# What a DUF3088 domain-containing protein asks of a minibinder

The target is a DUF3088 domain-containing protein from Caulobacter.

Target sequence: MAKDTLYLLKPHFEKDGVQRFCPDCAMMEGYLATYPQLRETLEIVRVDYVRPRAVLVERLGEDHQNAPTLILAQVAPDAGPHGEIQSANGLSFLTDARPITRYLAAKHGLAAPL

Starting binder, 63 residues: DDDALILLRLVREQLERMRREGLEGQPVKAAEADDPDKEYTYEDYLEMYYLVYQYYLQKYYLQ

Modelled complex:
């Protein structure tokens, strides 16, 4: 079975000499820690902060390089948040931690974060 | 590997900054956001702290 693919930035990185983090990616790390069984259902790809992010450009195009991004192998019929699913290059995907966690919670019968 | 601890500190520092600056009632743009126009509320950072704390616990105290 093809897995959904979750693209995340590295947990923290240096930008302009300062250690920083992506807030939505941090939420995803916490969600994965809360439900570690998700790690077996997802392909998780960590990418560097610096653009271009070739793996995302190749799949979704230059306009869709943000993280976190969940590319859907198949849209789950029970997952609920249909209005948030985007399309590019024939692929369906979600961006930002809240739509992604709502989708995963519905698909896998888990709680969404508060 | 200090990823979880670093994240926890960074989120806590942001919460403390927002309280100090009186920003609990309004969204702010994060300098570190991947989307430069995305705004985050104090409540977003509180939820983030909770989630990163779970990440910290998993990494250092739970198997």
């Amino acid at each position: 079975m093809a897995k959904d693919t979750l693209y995340l930035l590295k947990p923290h990185f240096e930008k302009d000499g300062v250690q920083r983090f992506c807030p939505d990616c941090a939420m995803m790390e916490g969600y994965l820690a809360t439900y570690p069984q998700l790690r077996e259902t997802l392909e998780i790809v960590r990418v560097d902060y610096v653009r271009p992010r070739a793996v995302l450009v190749e799949r979704l195009g230059e306009d869709h390089q943000n993280a976190p991004t969940l590319i859907l192998a198949q849209v789950a019929p029970d997952a609920g948040p249909h209005g948030e699913i985007q399309s590019a290059n024939g692929l369906s995907f979600l961006t930002d931690a809240r739509p992604i966690t709502r989708y995963l919670a519905a698909k896998h019968g888990l709680a969404a974060p508060l | 590997d200090d990823d979880a601890l670093i994240l926890l500190r960074l989120v806590r520092e942001q919460l403390e900054r927002m309280r100090r600056e009186g920003l609990e009632g309004q969204p702010v743009k994060a300098a570190e956001a991947d989307d430069p126009d995305k705004e985050y509320t104090y409540e977003d950072y509180l939820e983030m702290y909770y989630l990163v704390y779970q990440y910290y616990l998993q990494k250092y105290y739970l198997q």

Nothing here was tested at the bench: the structures are computed, and so is every effect on binding.

## The connecting loop and the second helix

The first mutant carries two mutations, Asp34Gln in the loop between the binder's helices and Tyr55Trp in its second helix. If both are engineered into this binder, the model expects the target to find it a tighter partner, so the pair is carried forward. Asp34 forms salt bridges with the target's Arg51 and Arg53 and hydrogen-bonds to the backbone of its Ala67. Gln34 instead hydrogen-bonds to both arginines and touches Asn66 and Ala67. Tyr55 lies against the target's Glu29 and Ala33, and Trp55 adds Pro11. The larger aromatic surface may help, but the two mutations arrive together and the gain can't be divided between them.

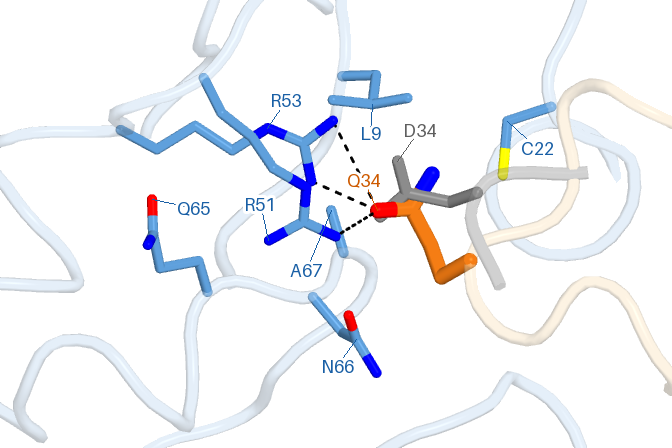
Close-up of Asp34Gln, with the old side chain in gray, the new one in orange, and the target's Leu9, Cys22, Arg51, Arg53, Gln65, Asn66 and Ala67 in blue. Each close-up shows one of several predicted models, with close polar atoms joined by dashes; the description keeps to bonds found in a majority of the models.

The next mutant changes one residue of the second helix, Leu51Tyr. As a result of Leu51Tyr, affinity toward the target is predicted to be neither gained nor lost, and the parent stays as it is. Leu51 touches the target's Gly30 and Leu114. Tyr51 reaches more of the surface, meeting Met27, Gly30, Tyr31, Thr34 and Pro113, while the neighboring Met48 of the binder loses its contact with Met27. That loss may offset some of what the larger ring gains, though the contacts don't settle it.

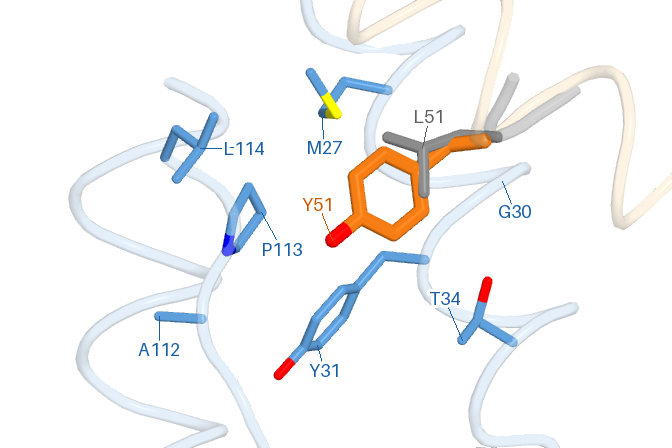
Close-up of Leu51Tyr, with the target's Met27, Gly30, Tyr31, Thr34, Ala112, Pro113 and Leu114.

## The first helix and its surroundings

Here two lysines go in together: Leu10Lys in the first helix and Tyr45Lys in the second. Against the target, the Leu10Lys and Tyr45Lys variant performs far worse than the running best in the model's ranking, and it is dropped. In the parent, Leu10 covers the target's Gln19 and Phe21, and Tyr45 also rests on Phe21. With both lysines in place, the model can't settle on how the binder sits, so there are no new contacts to interpret. A likely reason is that two charged side chains replace two that suit the aromatic Phe21. Which lysine does more harm is unknown.

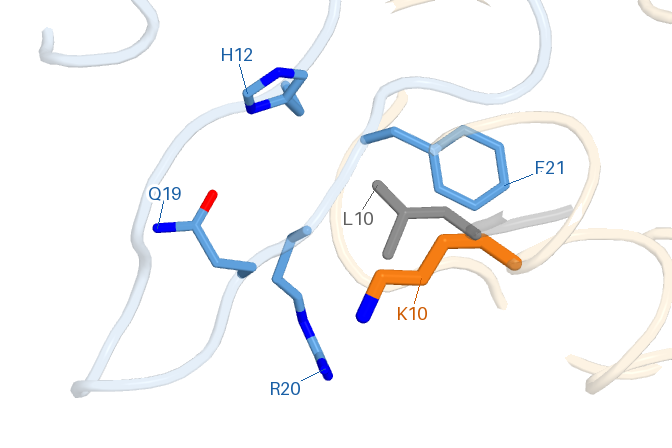
Close-up of Leu10Lys, with the target's His12, Gln19, Arg20 and Phe21.

The following mutant combines Glu32Asp, in the loop, with Trp55Tyr, which restores the starting residue in the second helix. If both are engineered into this binder, the target is predicted to find it a looser partner, and the parent is kept. Glu32 touches the target's Phe13, Arg20 and Phe21 and forms a salt bridge with Arg20. Asp32 gives up Phe21 but keeps that salt bridge and adds another, with the target's Lys15. Tyr55 keeps Glu29 and Ala33 but loses the tryptophan's contact with Pro11. The smaller aromatic ring may be part of the cost, but this pair alone can't show it.

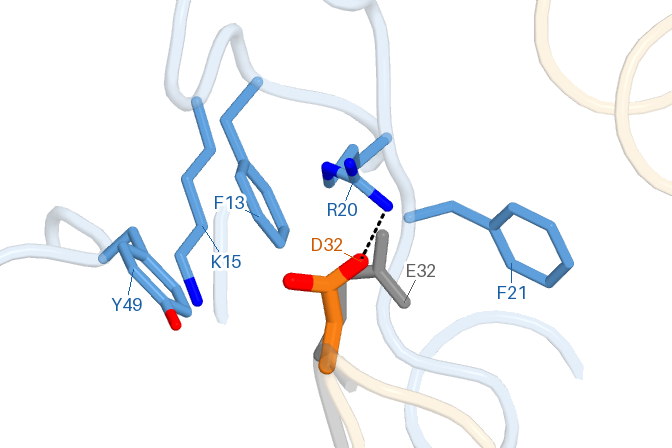
Close-up of Glu32Asp, with the target's Phe13, Lys15, Arg20, Phe21 and Tyr49.

A single mutation in the first helix comes next, Leu7Val. As a result of Leu7Val, affinity toward the target is predicted to be gained, and valine joins the parent. Leu7 sits against the target's Pro11, Phe21 and Ala26. Val7 keeps Pro11 and Phe21, gives up Ala26 and picks up His12. Nearby, the binder's Leu10 now touches Arg20, while Tyr45 moves off Phe21 and Met48 off Ala26. Valine is still greasy, which suits this patch, but the contacts are traded rather than clearly increased, so they don't explain the improvement.

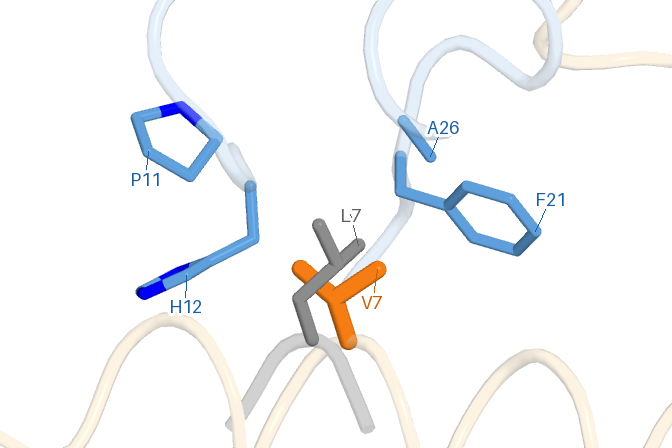
Close-up of Leu7Val, with the target's Pro11, His12, Phe21 and Ala26.

## The second helix and the loop before it

Leu51Tyr is now tried again, this time on the parent that carries Val7. Against the target, the Leu51Tyr variant is predicted to perform on par with the running best, and leucine stays. The parent's Leu51 touches the target's Met27 and Gly30. Tyr51 keeps both and adds Tyr31, Thr34 and Pro113. The binder's Glu47 also gains contacts with Met27 and Pro113 and a hydrogen bond to the backbone of Leu114. The position evidently accepts a large aromatic side chain, but why the extra contacts bring no predicted gain is not clear from the structure.

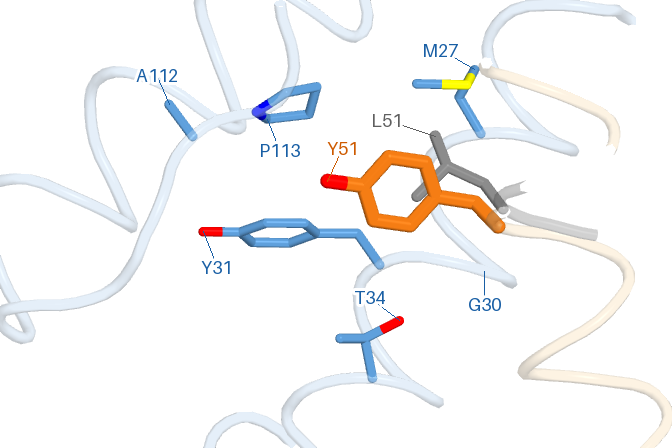
Close-up of Leu51Tyr on the parent with Val7, with the target's Met27, Gly30, Tyr31, Thr34, Ala112 and Pro113.

One turn earlier in the same helix, the mutation is Glu47Asp. If Glu47Asp is engineered into this binder, the target is expected to find it an unchanged partner, so the parent keeps glutamate. Glu47 forms a salt bridge with the target's Arg98 and also touches Leu114. The shorter Asp47 holds the salt bridge but loses Leu114. The simplest inference is that the negative charge opposite Arg98 matters more here than the extra length.

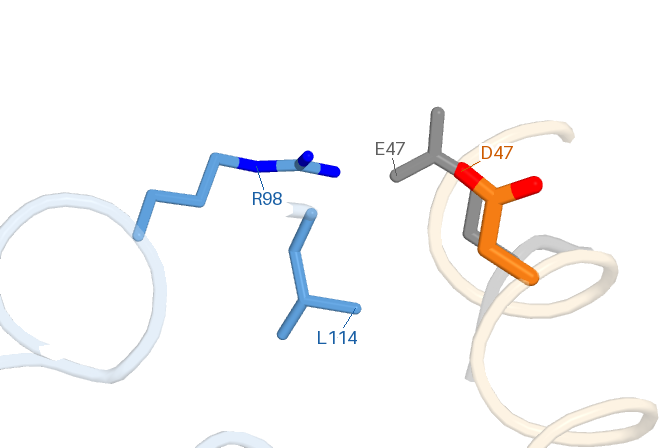
Close-up of Glu47Asp, with the target's Arg98 and Leu114.

Back in the loop, Glu32Asp is made without any change at Trp55. As a result of Glu32Asp, affinity toward the target is predicted to be gained, and aspartate is carried forward. Glu32 touches Arg20 and Phe21 of the target and forms a salt bridge with Arg20. Asp32 leaves all of that and rests on Phe13 instead. On contacts alone this looks like a loss, so they don't account for the result. It does cast the earlier pair in a new light: with aspartate favorable by itself, Trp55Tyr becomes the likelier source of that setback, although the parent has since gained Val7.

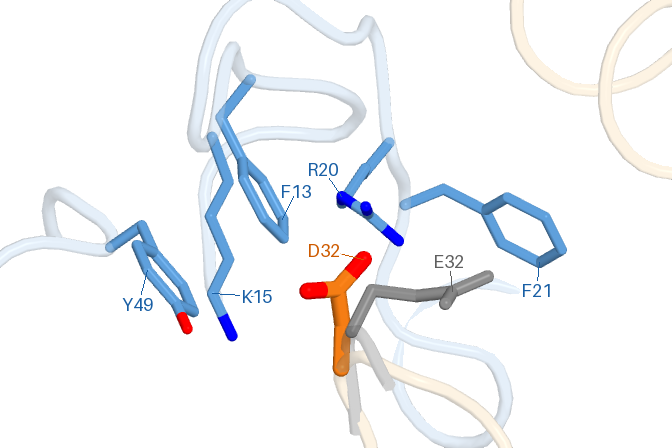
Close-up of Glu32Asp made alone, with the target's Phe13, Lys15, Arg20, Phe21 and Tyr49.

Two neighbors in the second helix then change together, Tyr45Glu and Glu47Gln. Against the target, the Tyr45Glu and Glu47Gln variant is predicted to perform worse than the running best, and neither mutation is kept. Tyr45 only grazes the target's Phe21 and Pro23, and Glu45 has no lasting contact at all. Glu47 lies lightly against Arg98 and Leu114, whereas Gln47 shifts to Pro113. The binder's Tyr40 also loses Met27. Glutamate is a poor replacement for an aromatic ring beside Phe21, and glutamine gives up the charge that can pair with Arg98. Either could contribute, and the pair doesn't separate them.

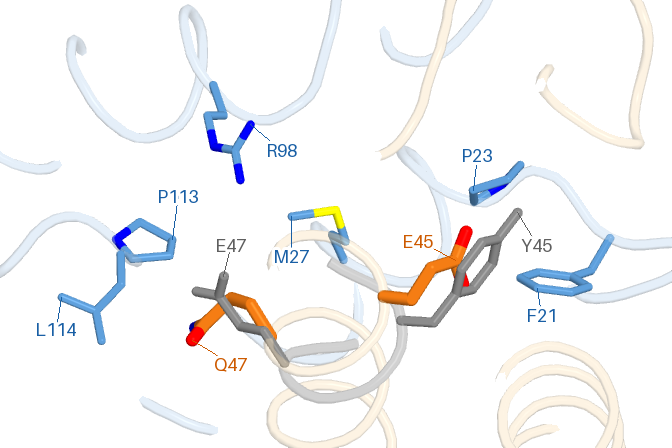
Close-up of Tyr45Glu and Glu47Gln, with the target's Phe21, Pro23, Met27, Arg98, Pro113 and Leu114.

Further along the helix, the mutation is Trp55Glu. If Trp55Glu is engineered into this binder, the target is predicted to find it a far looser partner, and tryptophan stays. Trp55 rests on the target's Pro11 and Glu29. Glu55 touches Ala33 but places its negative charge near that of Glu29. Repulsion between the two acids, together with the loss of the aromatic surface over Pro11, is a reasonable explanation.

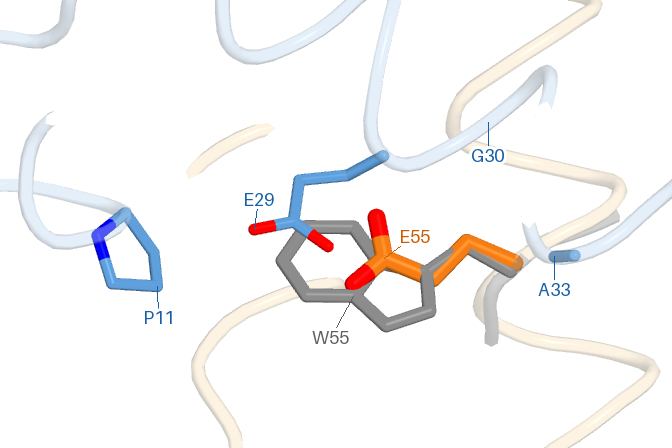
Close-up of Trp55Glu, with the target's Pro11, Glu29, Gly30 and Ala33.

The loop now takes two mutations, Ala30Arg and Lys38Ile. As a result of the two together, affinity toward the target is predicted to be lost by a wide margin, and the parent is unchanged. Ala30 makes only light contact with the target's Pro23, and Arg30 settles more firmly against it. Lys38 forms salt bridges with the target's Asp24 and Asp96, whereas Ile38 merely brushes Asp96. An uncharged side chain can't pair with those acids, which probably accounts for some of the loss. The arginine's share remains unknown.

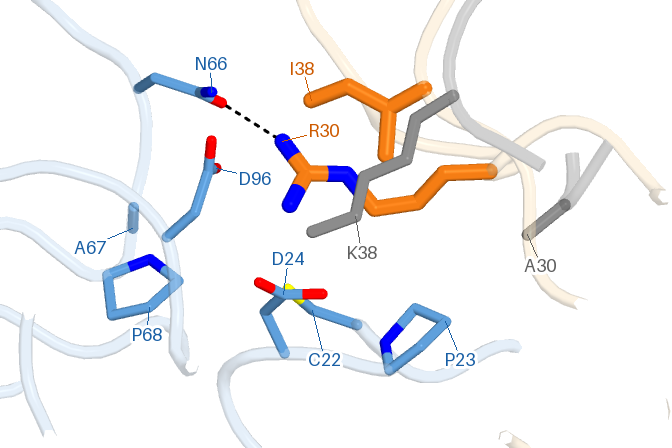
Close-up of Ala30Arg and Lys38Ile, with the target's Cys22, Pro23, Asp24, Asn66, Ala67, Pro68 and Asp96.

## The middle of the second helix

At the center of this helix, the mutation is Met48Arg. Against the target, the Met48Arg variant is predicted to perform far worse than the running best, and methionine is retained. Met48 covers the target's Phe21, Pro23 and Met27. Arg48 keeps Pro23 and Met27, forms a salt bridge with Asp24 and hydrogen-bonds to the backbone of Pro23, but it loses Phe21 and brings its positive charge near Arg98. The new polar contacts evidently don't compensate in the model, plausibly because a charge now occupies a greasy site close to another positive charge.

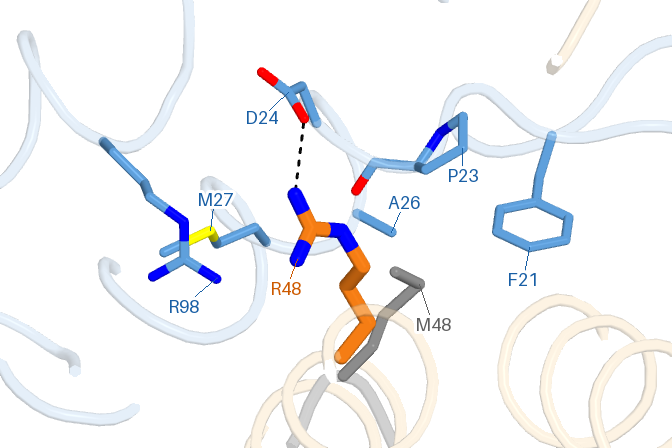
Close-up of Met48Arg, with the target's Phe21, Pro23, Asp24, Ala26, Met27 and Arg98.

Leu51Tyr returns, now paired with Leu15Ile in the first helix. If both are engineered into this binder, the target is predicted to find it a tighter partner, and both enter the parent. Residue 15 has no lasting contact with the target as leucine or as isoleucine. Leu51 touches Met27 and Gly30, and Tyr51 adds Tyr31 and Pro113. The binder's Glu47 gains Met27 and a hydrogen bond to the backbone of Leu114, while Val7 loses Phe21 and Tyr40 loses Met27. Tyr51 makes the visible new contacts, yet it brought no gain alone on earlier parents. The credit therefore stays with the pair.

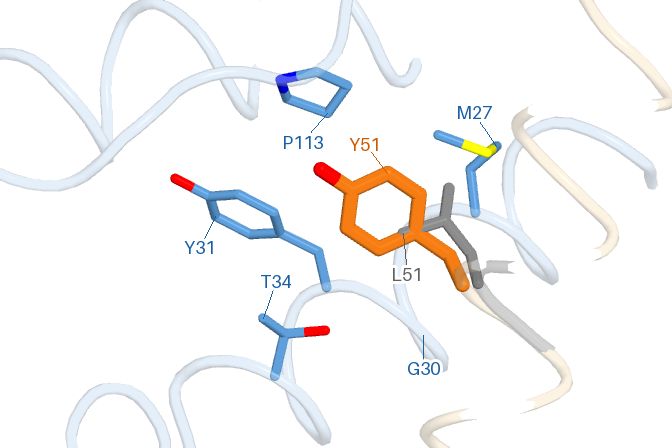
Close-up of Leu51Tyr from the mutant that also carries Leu15Ile, with the target's Met27, Gly30, Tyr31, Thr34 and Pro113.

## The binder's two ends

At the start of the binder, Asp1Asn and Leu5Ile are made together. As a result of the two, affinity toward the target is predicted to be lost, and the parent stands. Neither position has lasting contact with the target before or after. The changes appear in the loop: Asp32 loses Cys22 and its backbone hydrogen bond to Tyr49 while gaining Arg20, and Gln34 gains Ala67. The lost hydrogen bond may matter, but the contacts don't show how such distant mutations would cause it.

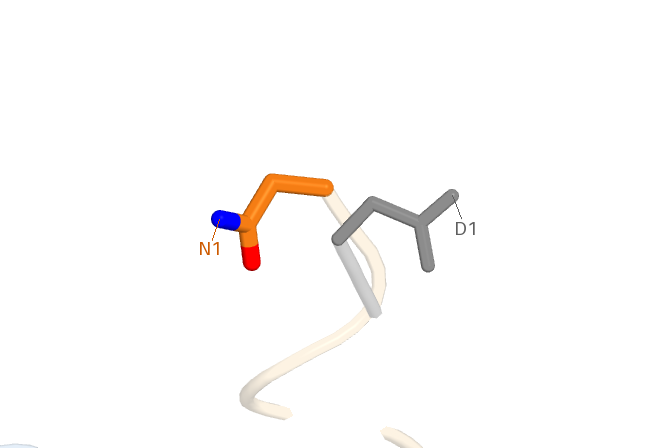
Close-up of Asp1Asn, where no target residue is close enough to be drawn.

The next mutant pairs Ala4Pro, near the start of the first helix, with Leu62Asn, near the end of the second. Against the target, the Ala4Pro and Leu62Asn variant is predicted to perform far worse than the running best, and it is set aside. Neither residue touches the target in either form, but their neighbors move. Asp3 loses its contact with Pro11 and its side chain's hydrogen bond to His12, making one to His12 through its backbone instead. Asp2 now touches Pro11 and sits near Glu29, where two negative charges should repel.

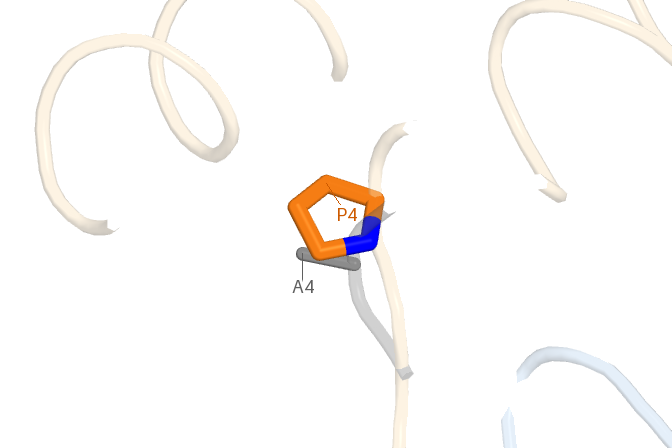
Close-up of Ala4Pro from the mutant that also carries Leu62Asn, where no target residue is close enough to be drawn.

Ala4Pro is then made by itself. If Ala4Pro is engineered into this binder, the target is predicted to find it a far looser partner, and alanine remains. The same rearrangement appears: Asp3 swaps its side chain's hydrogen bond for a backbone one, Asp2 approaches Glu29, and Asp32 loses Cys22. Leu62Asn is therefore not needed for the large loss, which seems to go with the shifted aspartates.

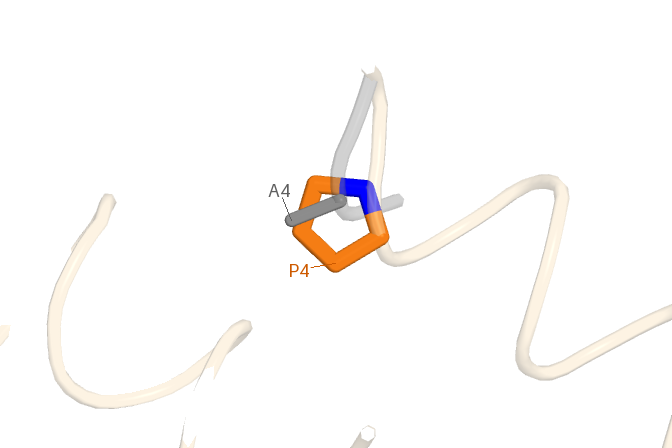
Close-up of Ala4Pro made alone, where no target residue is close enough to be drawn.

Finally, Ala4Pro is combined with Lys59Ser in the second helix. As a result of the two, affinity toward the target is predicted to be neither gained nor lost, and the parent is kept. Neither position touches the target, and this time no rearrangement appears among the neighbors. That fits the idea that the shifted aspartates, rather than proline itself, accompany the loss. How serine at position 59 would prevent the shift is not explained by the contacts.

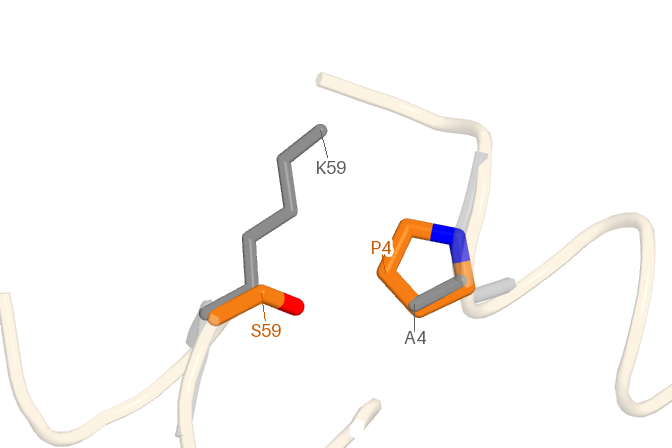
Close-up of Ala4Pro and Lys59Ser, where no target residue is close enough to be drawn.

The best design overall is the parent that emerged from the Leu15Ile and Leu51Tyr mutant. It differs from the start by Leu7Val, Leu15Ile, Glu32Asp, Asp34Gln, Leu51Tyr and Tyr55Trp, and it is predicted to bind far better, with a confidently modelled interface.

Final binder: DDDALIVLRLVREQIERMRREGLEGQPVKAADAQDPDKEYTYEDYLEMYYYVYQWYLQKYYLQ

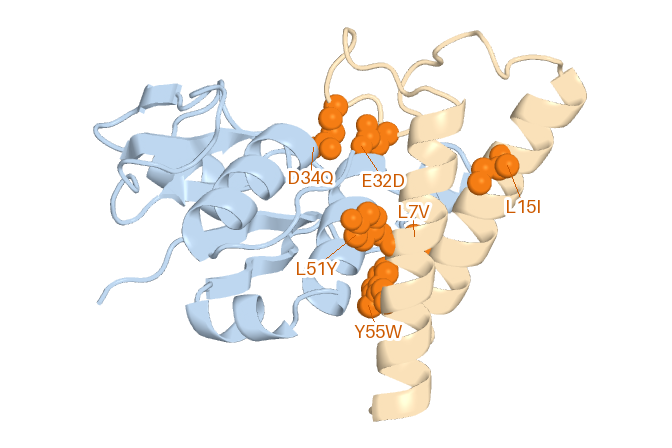
The whole final complex, with the target in pale blue, the binder in pale orange, and the side chains that differ from the start as orange spheres.

## What this target wants from a binder

On the first helix, the predictions favor greasy side chains at positions 6, 7, 10 and 11, facing the target's Pro11, His12 and Phe21. Valine is preferred to leucine at 7. Lysine at 10 looks unwise, though it was tried only alongside Tyr45Lys. Asp3 contributes a hydrogen bond to His12, and proline at 4 is a risk because, made alone, it disturbs that end.

In the loop, they favor aspartate at 32, a hydrogen-bonding glutamine at 34 near Arg53 and Ala67, and a positive charge at 38 facing Asp24. The case for glutamine rests on a pair of mutations, as does the case against isoleucine at 38.

On the second helix, they favor a greasy residue at 48, where arginine is costly, and a large aromatic at 55, where tryptophan looks better than tyrosine and glutamate is clearly poor beside Glu29. Tyrosine at 51 is at least tolerated, and helps in company with Ile15. An acid at 47, either glutamate or aspartate, suits Arg98, as does Asp44. Tyrosine at 45 is best left alone, since both charged replacements came in losing pairs.

The broad lesson is to match greasy with greasy around Phe21, Pro23 and Met27, to pair opposite charges at Asp24 and Arg98, and to keep negative charge away from Glu29 and positive charge away from Arg98.